Target, a DUF4314 domain-containing protein from Bacillota: MNGFPSQKEVKKIKEQYPKGTRIELISMNDPYSSIEPGTKGTVENIDDIGTLHMKWDNGRTLGVVPGEDSFKVISKPPEESMKQEQSMGGMSM

Starting binder, a nanobody (VHH): QVQLQESGGGLVQAGGSLRLSCAASGRTFSLNEMGWFRQAPGKEREFVAAIKLSDGSTYDADSVKGRFAISRDNAKNTVYLQMNSLKPEDTAVYYCAAVTYREPSLVDAENYYWGQGTQVTVSS

Computed backbone of the complex, before any changes:
Amino acid sequence: MNGFPSQKEVKKIKEQYPKGTRIELISMNDPYSSIEPGTKGTVENIDDIGTLHMKWDNGRTLGVVPGEDSFKVISKPPEESMKQEQSMGGMSM
Amino acid sequence: QVQLQESGGGLVQAGGSLRLSCAASGRTFSLNEMGWFRQAPGKEREFVAAIKLSDGSTYDADSVKGRFAISRDNAKNTVYLQMNSLKPEDTAVYYCAAVTYREPSLVDAENYYWGQGTQVTVSS
């Protein structure tokens, strides 16, 4: 079984979990090297097969698969704030 | 849960060619990318080439671009590295590598499956 979601499904995932979204892992179905439940992290990007590639607060990067893993959203970046933060990176107050 | 076995290494003169093979077995349906790294004595392991298993697209290091080509046998979970126009600088142990869907790519991953390595020696 390939398990690849459709392009429509991937588009929805990208809309739900844009870069900068904060999540807390509830469970990960990965017997190799899973992330501990309760770990928090930030979405770095979403790939063409719908995996959320993470920057976990503990330094790990293992990705989250919506529909297989359980997690909750803590916060989402406001689209305007994200653009302002990038634009204002060199500004001082 | 995935085993990788390389073959095809050896001694070849500069300008020559070799083809490396890597057979994957086990839970291969979980794999996202497969490819090759190499390590010369006293140097860090470096990326060579990768193939994305979902669509067959490939990418390679600038140092081998135009000379090496990665491909896949869809029926057997085997990847190949065709190495042409070999230079003494290509001398290294070549390692097959694979990563699962949880890793973004072969070049940006925390967990790898590795083969045992196969020696390629290019003489001048």

The target site is mostly loop. It includes hydrophobic Phe4, Tyr32, Ile49, Leu62 and Val65, acidic Asp30, Glu68 and Asp69, and basic Arg60, with Thr51 and His53 on strands. Every structure and binding effect described here is computed, not measured. Mutations are always in the binder, and numbering is sequential along each chain, not an antibody scheme. The starting binder, which cannot be placed reliably on the target, serves as the current lead.

Step 1. Should p.Arg27Leu/p.Tyr113Leu be considered a predicted gain-of-binding variant?

Result: Yes, it gains predicted binding and becomes the current lead. Leu113 in CDR3 rests against target Tyr32, a reasonable pairing of aliphatic side chain and aromatic ring. Leu27 in CDR1 finds no lasting partner. With no reliable earlier pose, neither mutation can be credited separately.

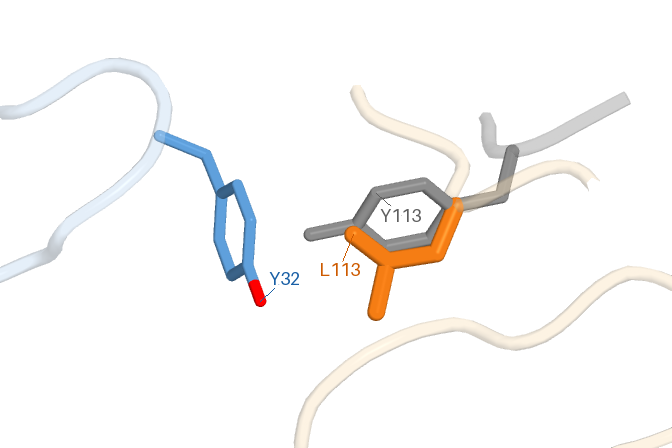
Close-up of p.Tyr113Leu at target Tyr32, with the old side chain gray, the new one orange and target residues blue. In every panel, a dashed line is a polar contact in that particular model; the text follows the consensus of the predictions, so the two can differ.

Step 2. Give a verdict on p.Ser54Phe/p.Tyr101Ile/p.Glu103Gln: tighter, looser, or the same predicted binding?

Result: Much tighter in the model, and all three mutations carry forward. In CDR2, Ser54 meets only target Phe4, whereas Phe54 also reaches Asp48 and Ile49. In CDR3, Ile101 keeps the backbone hydrogen bond to target Thr51 and the contact with Val65, and adds Ile49. Gln103, like the glutamate, only grazes target His53 and Leu62. Better coverage of the hydrophobic surface around target Ile49 is a plausible reason.

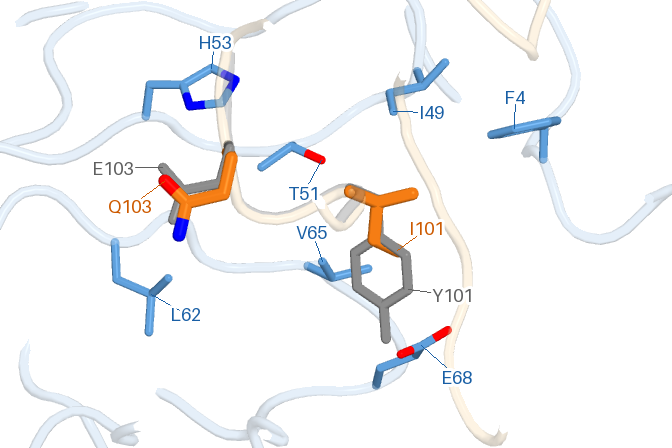
p.Tyr101Ile/p.Glu103Gln with target Ile49, Thr51, His53, Leu62 and Val65.

Step 3. Is p.Phe29Leu/p.Asn32Ile/p.Phe54Tyr/p.Arg102Tyr predicted to weaken or strengthen association with the target?

Result: It weakens the modelled association greatly, leaving no reliable pose. In the current lead, Phe29 touches target Pro31, Asn32 touches target Ile49, and Arg102 forms salt bridges with target Asp30, Glu68 and Asp69. Tyrosine cannot supply that positive charge, a likely cost, although four mutations share the blame.

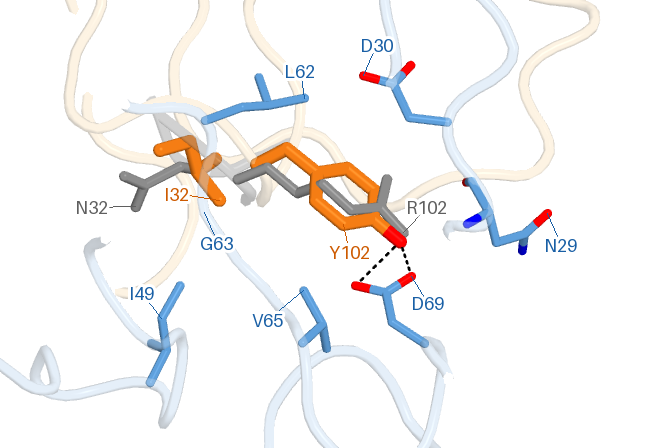
p.Asn32Ile/p.Arg102Tyr with target Asp30, Ile49, Leu62 and Asp69.

Step 4. Does p.Leu27Arg/p.Arg102Tyr/p.Gln103Val/p.Tyr112Ala count as a gain of binding in the model?

Result: No, predicted binding falls sharply and the placement becomes uncertain. Binder Leu27, Gln103 and Tyr112 make little or no target contact in the current lead, so suspicion falls on the loss of Arg102 from its acidic surroundings.

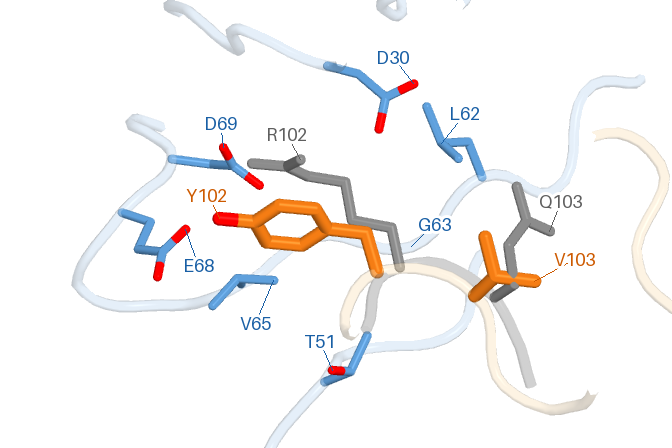
p.Arg102Tyr/p.Gln103Val laid onto the earlier design's pose, with target Asp30, Leu62, Glu68 and Asp69.

Step 5. Is predicted binding tighter, looser, or the same with p.Phe29Ser/p.Phe54Ser/p.Leu113Tyr?

Result: Looser by prediction, so the current lead stands. Ser54 keeps target Phe4 but no longer reaches Asp48 or Ile49, and Ser29 gives up target Pro31. Tyr113 still meets target Tyr32. Trading aromatic rings for small polar groups probably leaves hydrophobic surface uncovered.

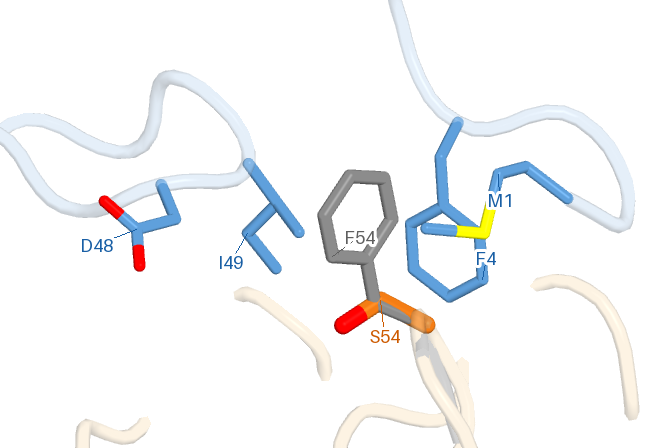
p.Phe54Ser with target Phe4, Asp48 and Ile49.

Step 6. Does p.Leu31Arg/p.Pro104Thr weaken or strengthen the modelled association?

Result: It weakens it substantially in the model. In CDR1, Arg31 sits more firmly against target Phe4 than leucine does and adds a salt bridge to Glu68. However, Thr104 only brushes target His53, where proline fits closely, and binder Ile101 loses its backbone hydrogen bond to target Thr51. Proline's rigid ring may help hold CDR3 in shape.

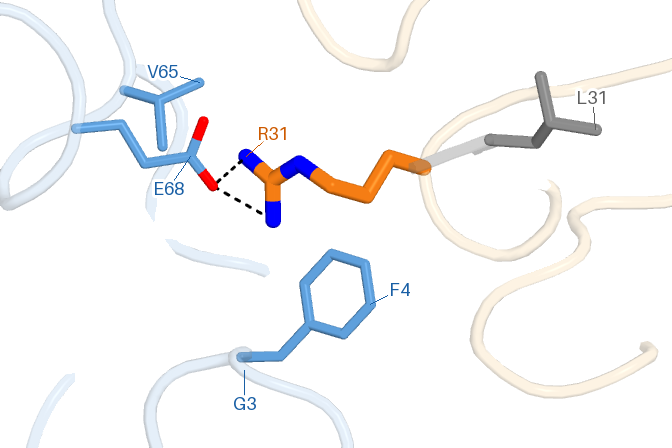
p.Leu31Arg with target Gly3, Phe4, Val65 and Glu68.

Step 7. Should p.Leu31Ser/p.Arg102Met/p.Pro104Val/p.Leu113Ile be considered a predicted gain-of-binding variant?

Result: No, it loses much predicted binding and has no dependable pose. Methionine is long and flexible like arginine, but offers the target's acidic cluster no charge. The binder residues facing target His53 and Tyr32 change too, so the cause cannot be isolated.

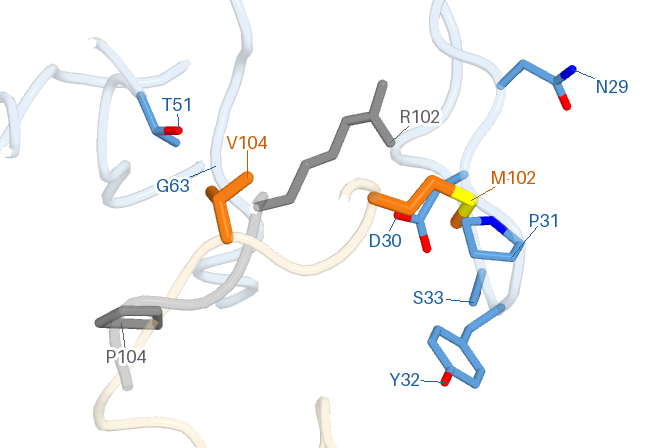
p.Arg102Met/p.Pro104Val laid onto the earlier design's pose, with target Asp30, Tyr32, Thr51 and Gly63.

Step 8. Give a verdict on p.Phe54Leu/p.Arg102Met/p.Pro104Ala/p.Tyr112His: tighter, looser, or the same predicted binding?

Result: Far looser as modelled, with no settled placement. The binder surrenders the ring against target Phe4 and Ile49, the charge beside Asp30, Glu68 and Asp69, and the proline against His53. Any of these could matter more than the marginal contact of its Tyr112.

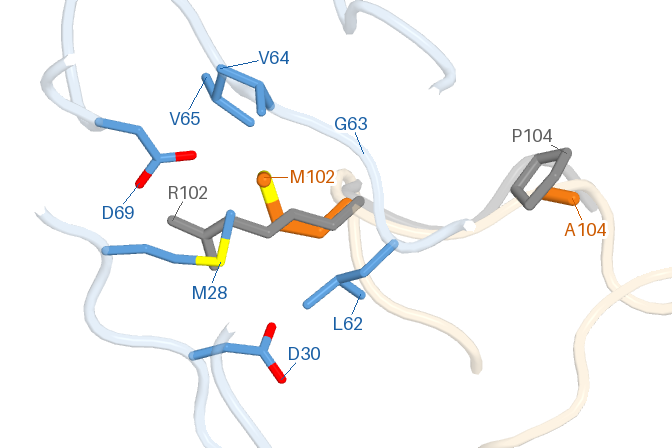
p.Arg102Met/p.Pro104Ala laid onto the earlier design's pose, with target Met28, Asp30, Leu62 and Asp69.

Step 9. Is p.Phe29Ile/p.Leu31Met/p.Thr100Tyr expected to weaken or strengthen the association?

Result: It is expected to weaken it greatly. Tyr100 in CDR3 lies against target Pro31 and Tyr32, which threonine only skims. Ile29 loses target Pro31, and Met31 stays as marginal at target Phe4 as leucine. These contacts do not explain so large a drop.

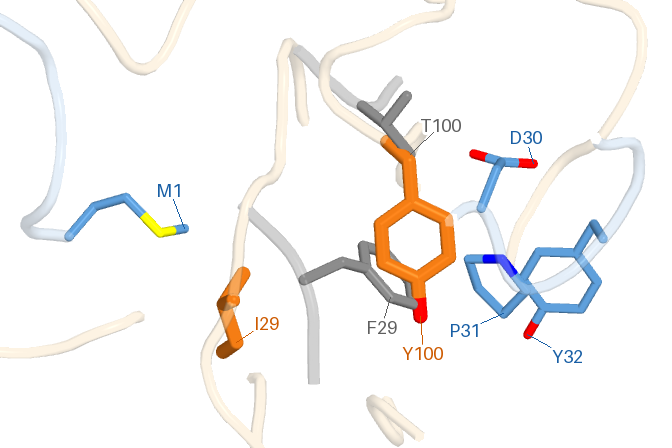
p.Phe29Ile/p.Thr100Tyr with target Met1, Asp30, Pro31 and Tyr32.

Step 10. Does p.Ser30Arg/p.Thr100Ser/p.Arg102His qualify as a predicted gain of binding?

Result: No, the predicted loss is large. Arg30 adds a salt bridge to target Glu68, and Ser100 a hydrogen bond to target Asp30. His102, shorter than arginine and mostly neutral, hydrogen-bonds to target Asp30 and Asp69 but forms no salt bridges. Binder Ile101 and Glu110 also lose hydrogen bonds. A charge in CDR1 apparently cannot offset these losses.

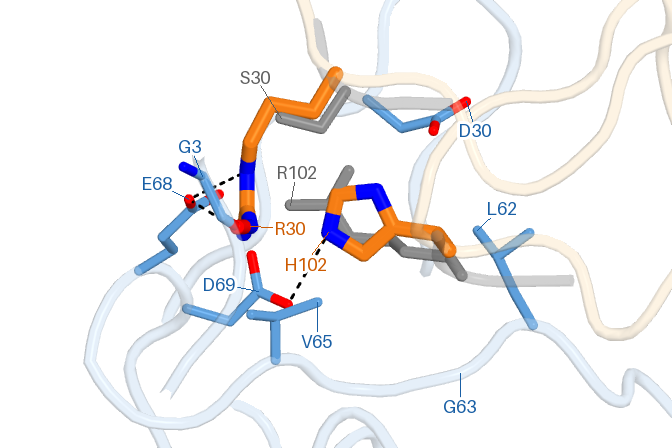
p.Ser30Arg/p.Arg102His with target Gly3, Asp30, Glu68 and Asp69.

Step 11. Is modelled binding tighter, looser, or the same with p.Ser30Phe/p.Arg102Tyr/p.Leu113Met?

Result: Much looser by prediction. Phe30 gains contact with target Glu68, and Met113 keeps target Tyr32. Tyr102 lies along target Leu62 through Val65, retains the backbone hydrogen bond to Gly63 and hydrogen-bonds to Asp69, but the salt bridges are gone. Filling this space without a charge seems insufficient.

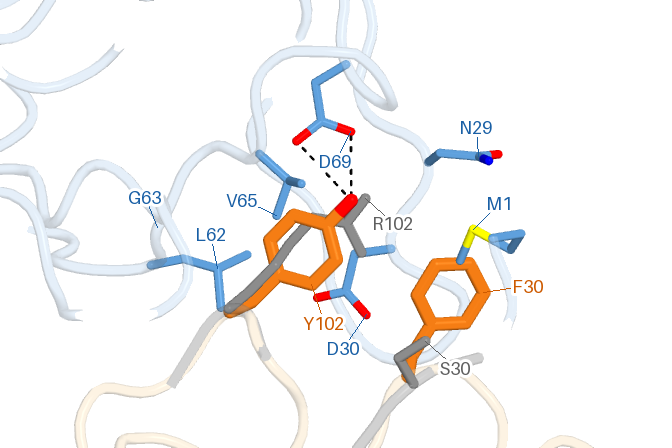
p.Ser30Phe/p.Arg102Tyr with target Met1, Asp30, Leu62, Val65 and Asp69.

Step 12. Does p.Leu27Asn/p.Ser105Asn/p.Val107Leu/p.Tyr112Ile weaken or strengthen the predicted association?

Result: It strengthens the predicted association, and all four mutations join the current lead. None of the new side chains holds a steady target contact, and Ile112 gives up tyrosine's light touch on target Tyr32. That target residue gains a backbone hydrogen bond from framework Val2 and contact with binder Thr100, while losing binder Asn111. Binder Phe29 leaves target Pro31. The benefit may be indirect, through how the loops settle.

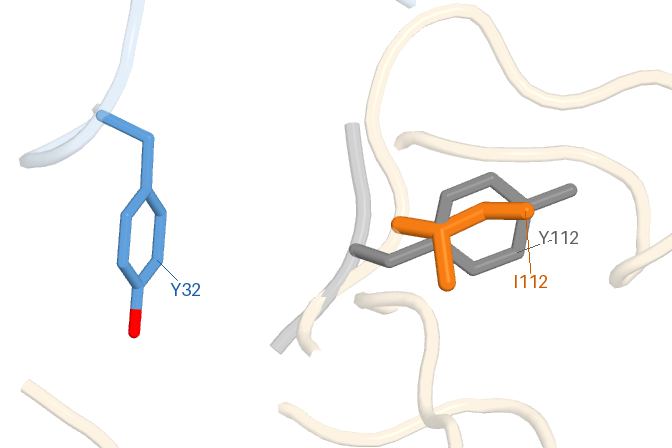
p.Tyr112Ile with target Tyr32.

Step 13. Should p.Leu53Ser/p.Phe54Leu/p.Pro104Asp be considered a predicted gain-of-binding variant?

Result: No, it loses predicted binding heavily, and the pose moves. Ser53 gains closer contact with target Phe4, while Leu54 keeps Phe4 and Ile49 but misses Asp48. Proline's contact with target His53 gives way to an aspartate near target Asp47, where like charges probably repel. Binder Glu110 also loses packing against target Thr61 and Leu62.

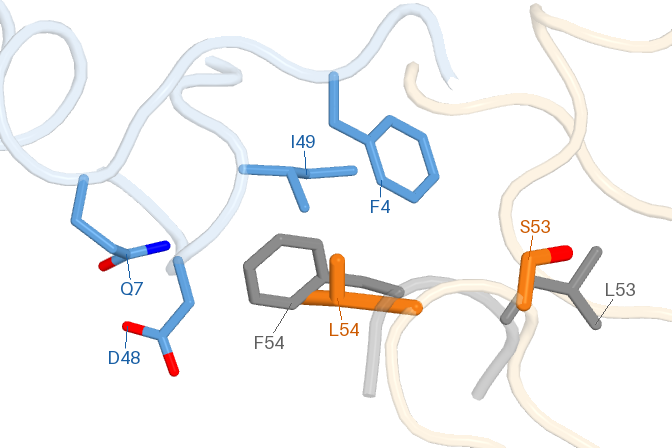
p.Leu53Ser/p.Phe54Leu with target Phe4, Gln7, Asp48 and Ile49.

Step 14. Give a verdict on p.Leu53Ala/p.Ile101Tyr/p.Glu110Asp: tighter, looser, or the same predicted binding?

Result: Far looser in the model. Ala53, like leucine, hardly meets target Phe4. Tyr101 keeps target Ile49 and Thr51 but trades Val65 for Phe4. In CDR3, Asp110 preserves glutamate's salt bridge to target Arg60 and its hydrogen bonds, yet no longer packs against Arg60 or Leu62. Side-chain length may matter here as well as charge, though the reversal at 101 could also be responsible.

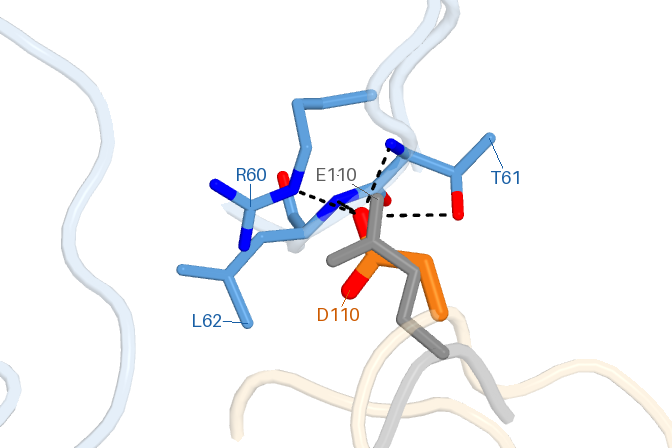
p.Glu110Asp with target Arg60, Thr61 and Leu62.

Step 15. Is p.Asn111Val/p.Leu113Phe predicted to weaken or strengthen the association?

Result: It weakens the computed association greatly. Val111 brushes target Ser33 instead of Tyr32, while Phe113 still meets Tyr32. Binder Val2 and Thr100 both lose their hold on that tyrosine, and extra hydrogen bonds from binder Arg102 do not rescue the variant. The mutations may disturb the fit around target Tyr32.

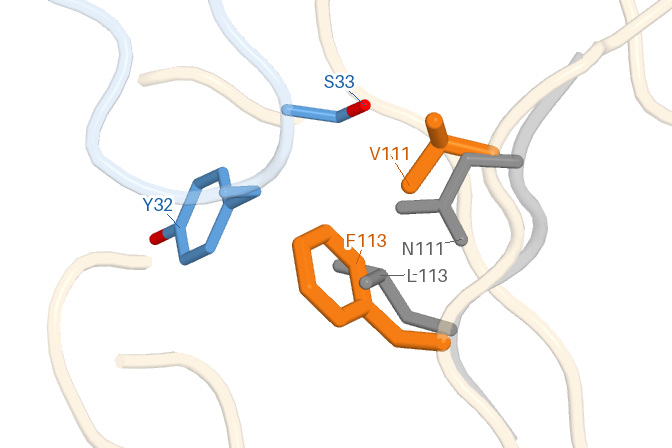
p.Asn111Val/p.Leu113Phe with target Tyr32 and Ser33.

Step 16. Does p.Asn32Arg/p.Asn111His count as a gain of binding in the model?

Result: No, it loses predicted binding. Arg32 keeps target Ile49 and adds a salt bridge to Asp47, and His111 makes fuller contact with target Tyr32. Meanwhile, binder Pro104 leaves target His53, and binder Glu110 loses its hydrogen bond to the target Leu62 backbone. The new contacts may come at the expense of CDR3's seating.

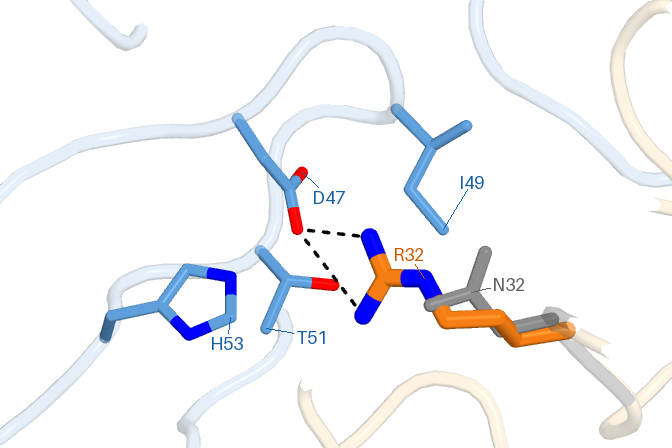
p.Asn32Arg with target Asp47, Ile49, Thr51 and His53.

Step 17. Is predicted binding tighter, looser, or the same with p.Ile101Pro/p.Arg102His?

Result: Much looser as computed. Pro101 keeps the backbone hydrogen bond to target Thr51 but loses Ile49 and Val65. His102 retains arginine's packing and its link to target Gly63, but a hydrogen bond to Asp69 replaces the salt bridges. Backbone pairing seems inadequate without the matching side chains.

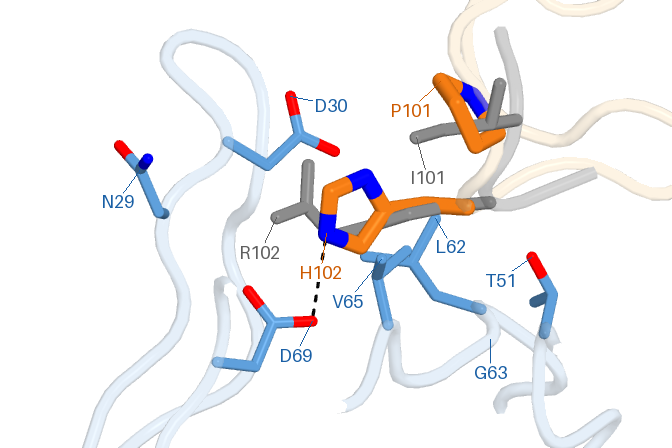
p.Ile101Pro/p.Arg102His with target Asp30, Thr51, Gly63, Val65 and Asp69.

Step 18. Does p.Arg102Thr/p.Pro104Arg weaken or strengthen the modelled association?

Result: It weakens it sharply in the model. Thr102 hydrogen-bonds to target Asp30 and Gly63 but loses Met28, Val65 and the salt bridges. Arg104 keeps target His53 and hydrogen-bonds to Asn45 without engaging the acidic cluster. Where the positive charge sits appears to matter.

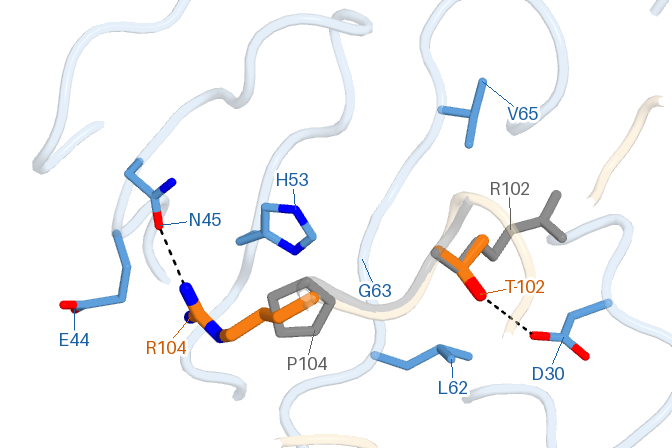
p.Arg102Thr/p.Pro104Arg with target Asp30, Asn45, His53 and Gly63.

Step 19. Should p.Glu110Gln/p.Leu113Val be considered a predicted gain-of-binding variant?

Result: No, predicted binding drops steeply. Gln110 is about glutamate's size but neutral, and keeps only a hydrogen bond to target Thr61, losing the Arg60 salt bridge, the bonds to the target backbone and the packing. Val113 still touches target Tyr32, so the missing charge is the likelier cause.

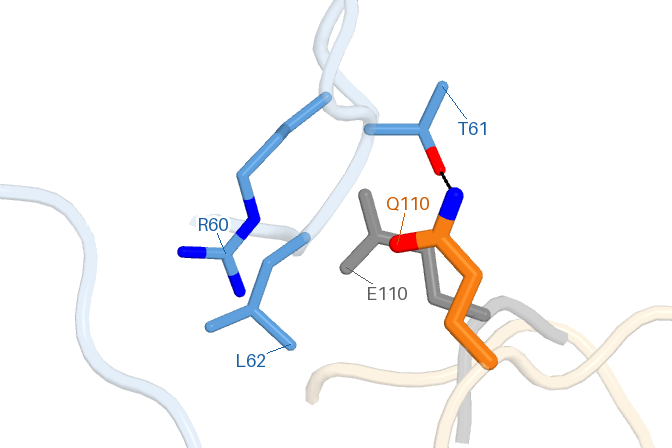
p.Glu110Gln with target Arg60, Thr61 and Leu62.

The best design overall comes from step 12, with a confidently modelled interface and far better predicted binding than the start. It carries p.Arg27Asn/p.Ser54Phe/p.Tyr101Ile/p.Glu103Gln/p.Ser105Asn/p.Val107Leu/p.Tyr112Ile/p.Tyr113Leu.

Final binder: QVQLQESGGGLVQAGGSLRLSCAASGNTFSLNEMGWFRQAPGKEREFVAAIKLFDGSTYDADSVKGRFAISRDNAKNTVYLQMNSLKPEDTAVYYCAAVTIRQPNLLDAENILWGQGTQVTVSS

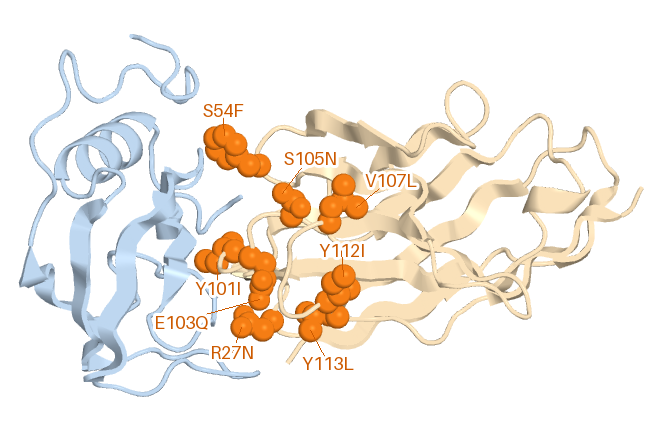
The final complex, with the target pale blue, the binder pale orange and side chains that differ from the start as orange spheres.

What does this target want from a binder? No mutation is tried alone, so the lessons are inferences. The predictions favor a CDR3 with two well-placed charges. Arg102 supplies a long, positive side chain for target Asp30, Glu68 and Asp69, while its backbone pairs with Gly63. Glu110 supplies a negative one for target Arg60 and the backbone of Thr61 and Leu62.

They also favor hydrophobic coverage: aromatic Phe54 over target Phe4 and Ile49, branched Ile101 against target Ile49 and Val65 with its backbone bonded to Thr51, and compact Pro104 against target His53. Binder Asn32 also borders target Ile49, while Leu113, Thr100 and the Val2 backbone gather around target Tyr32.

The predictions argue against replacing Arg102 with an uncharged residue, shortening or neutralizing Glu110, shrinking Phe54, or replacing Pro104, particularly with an acid near target Asp47. They give no support to adding CDR1 salt bridges when the existing CDR3 contacts are lost in exchange.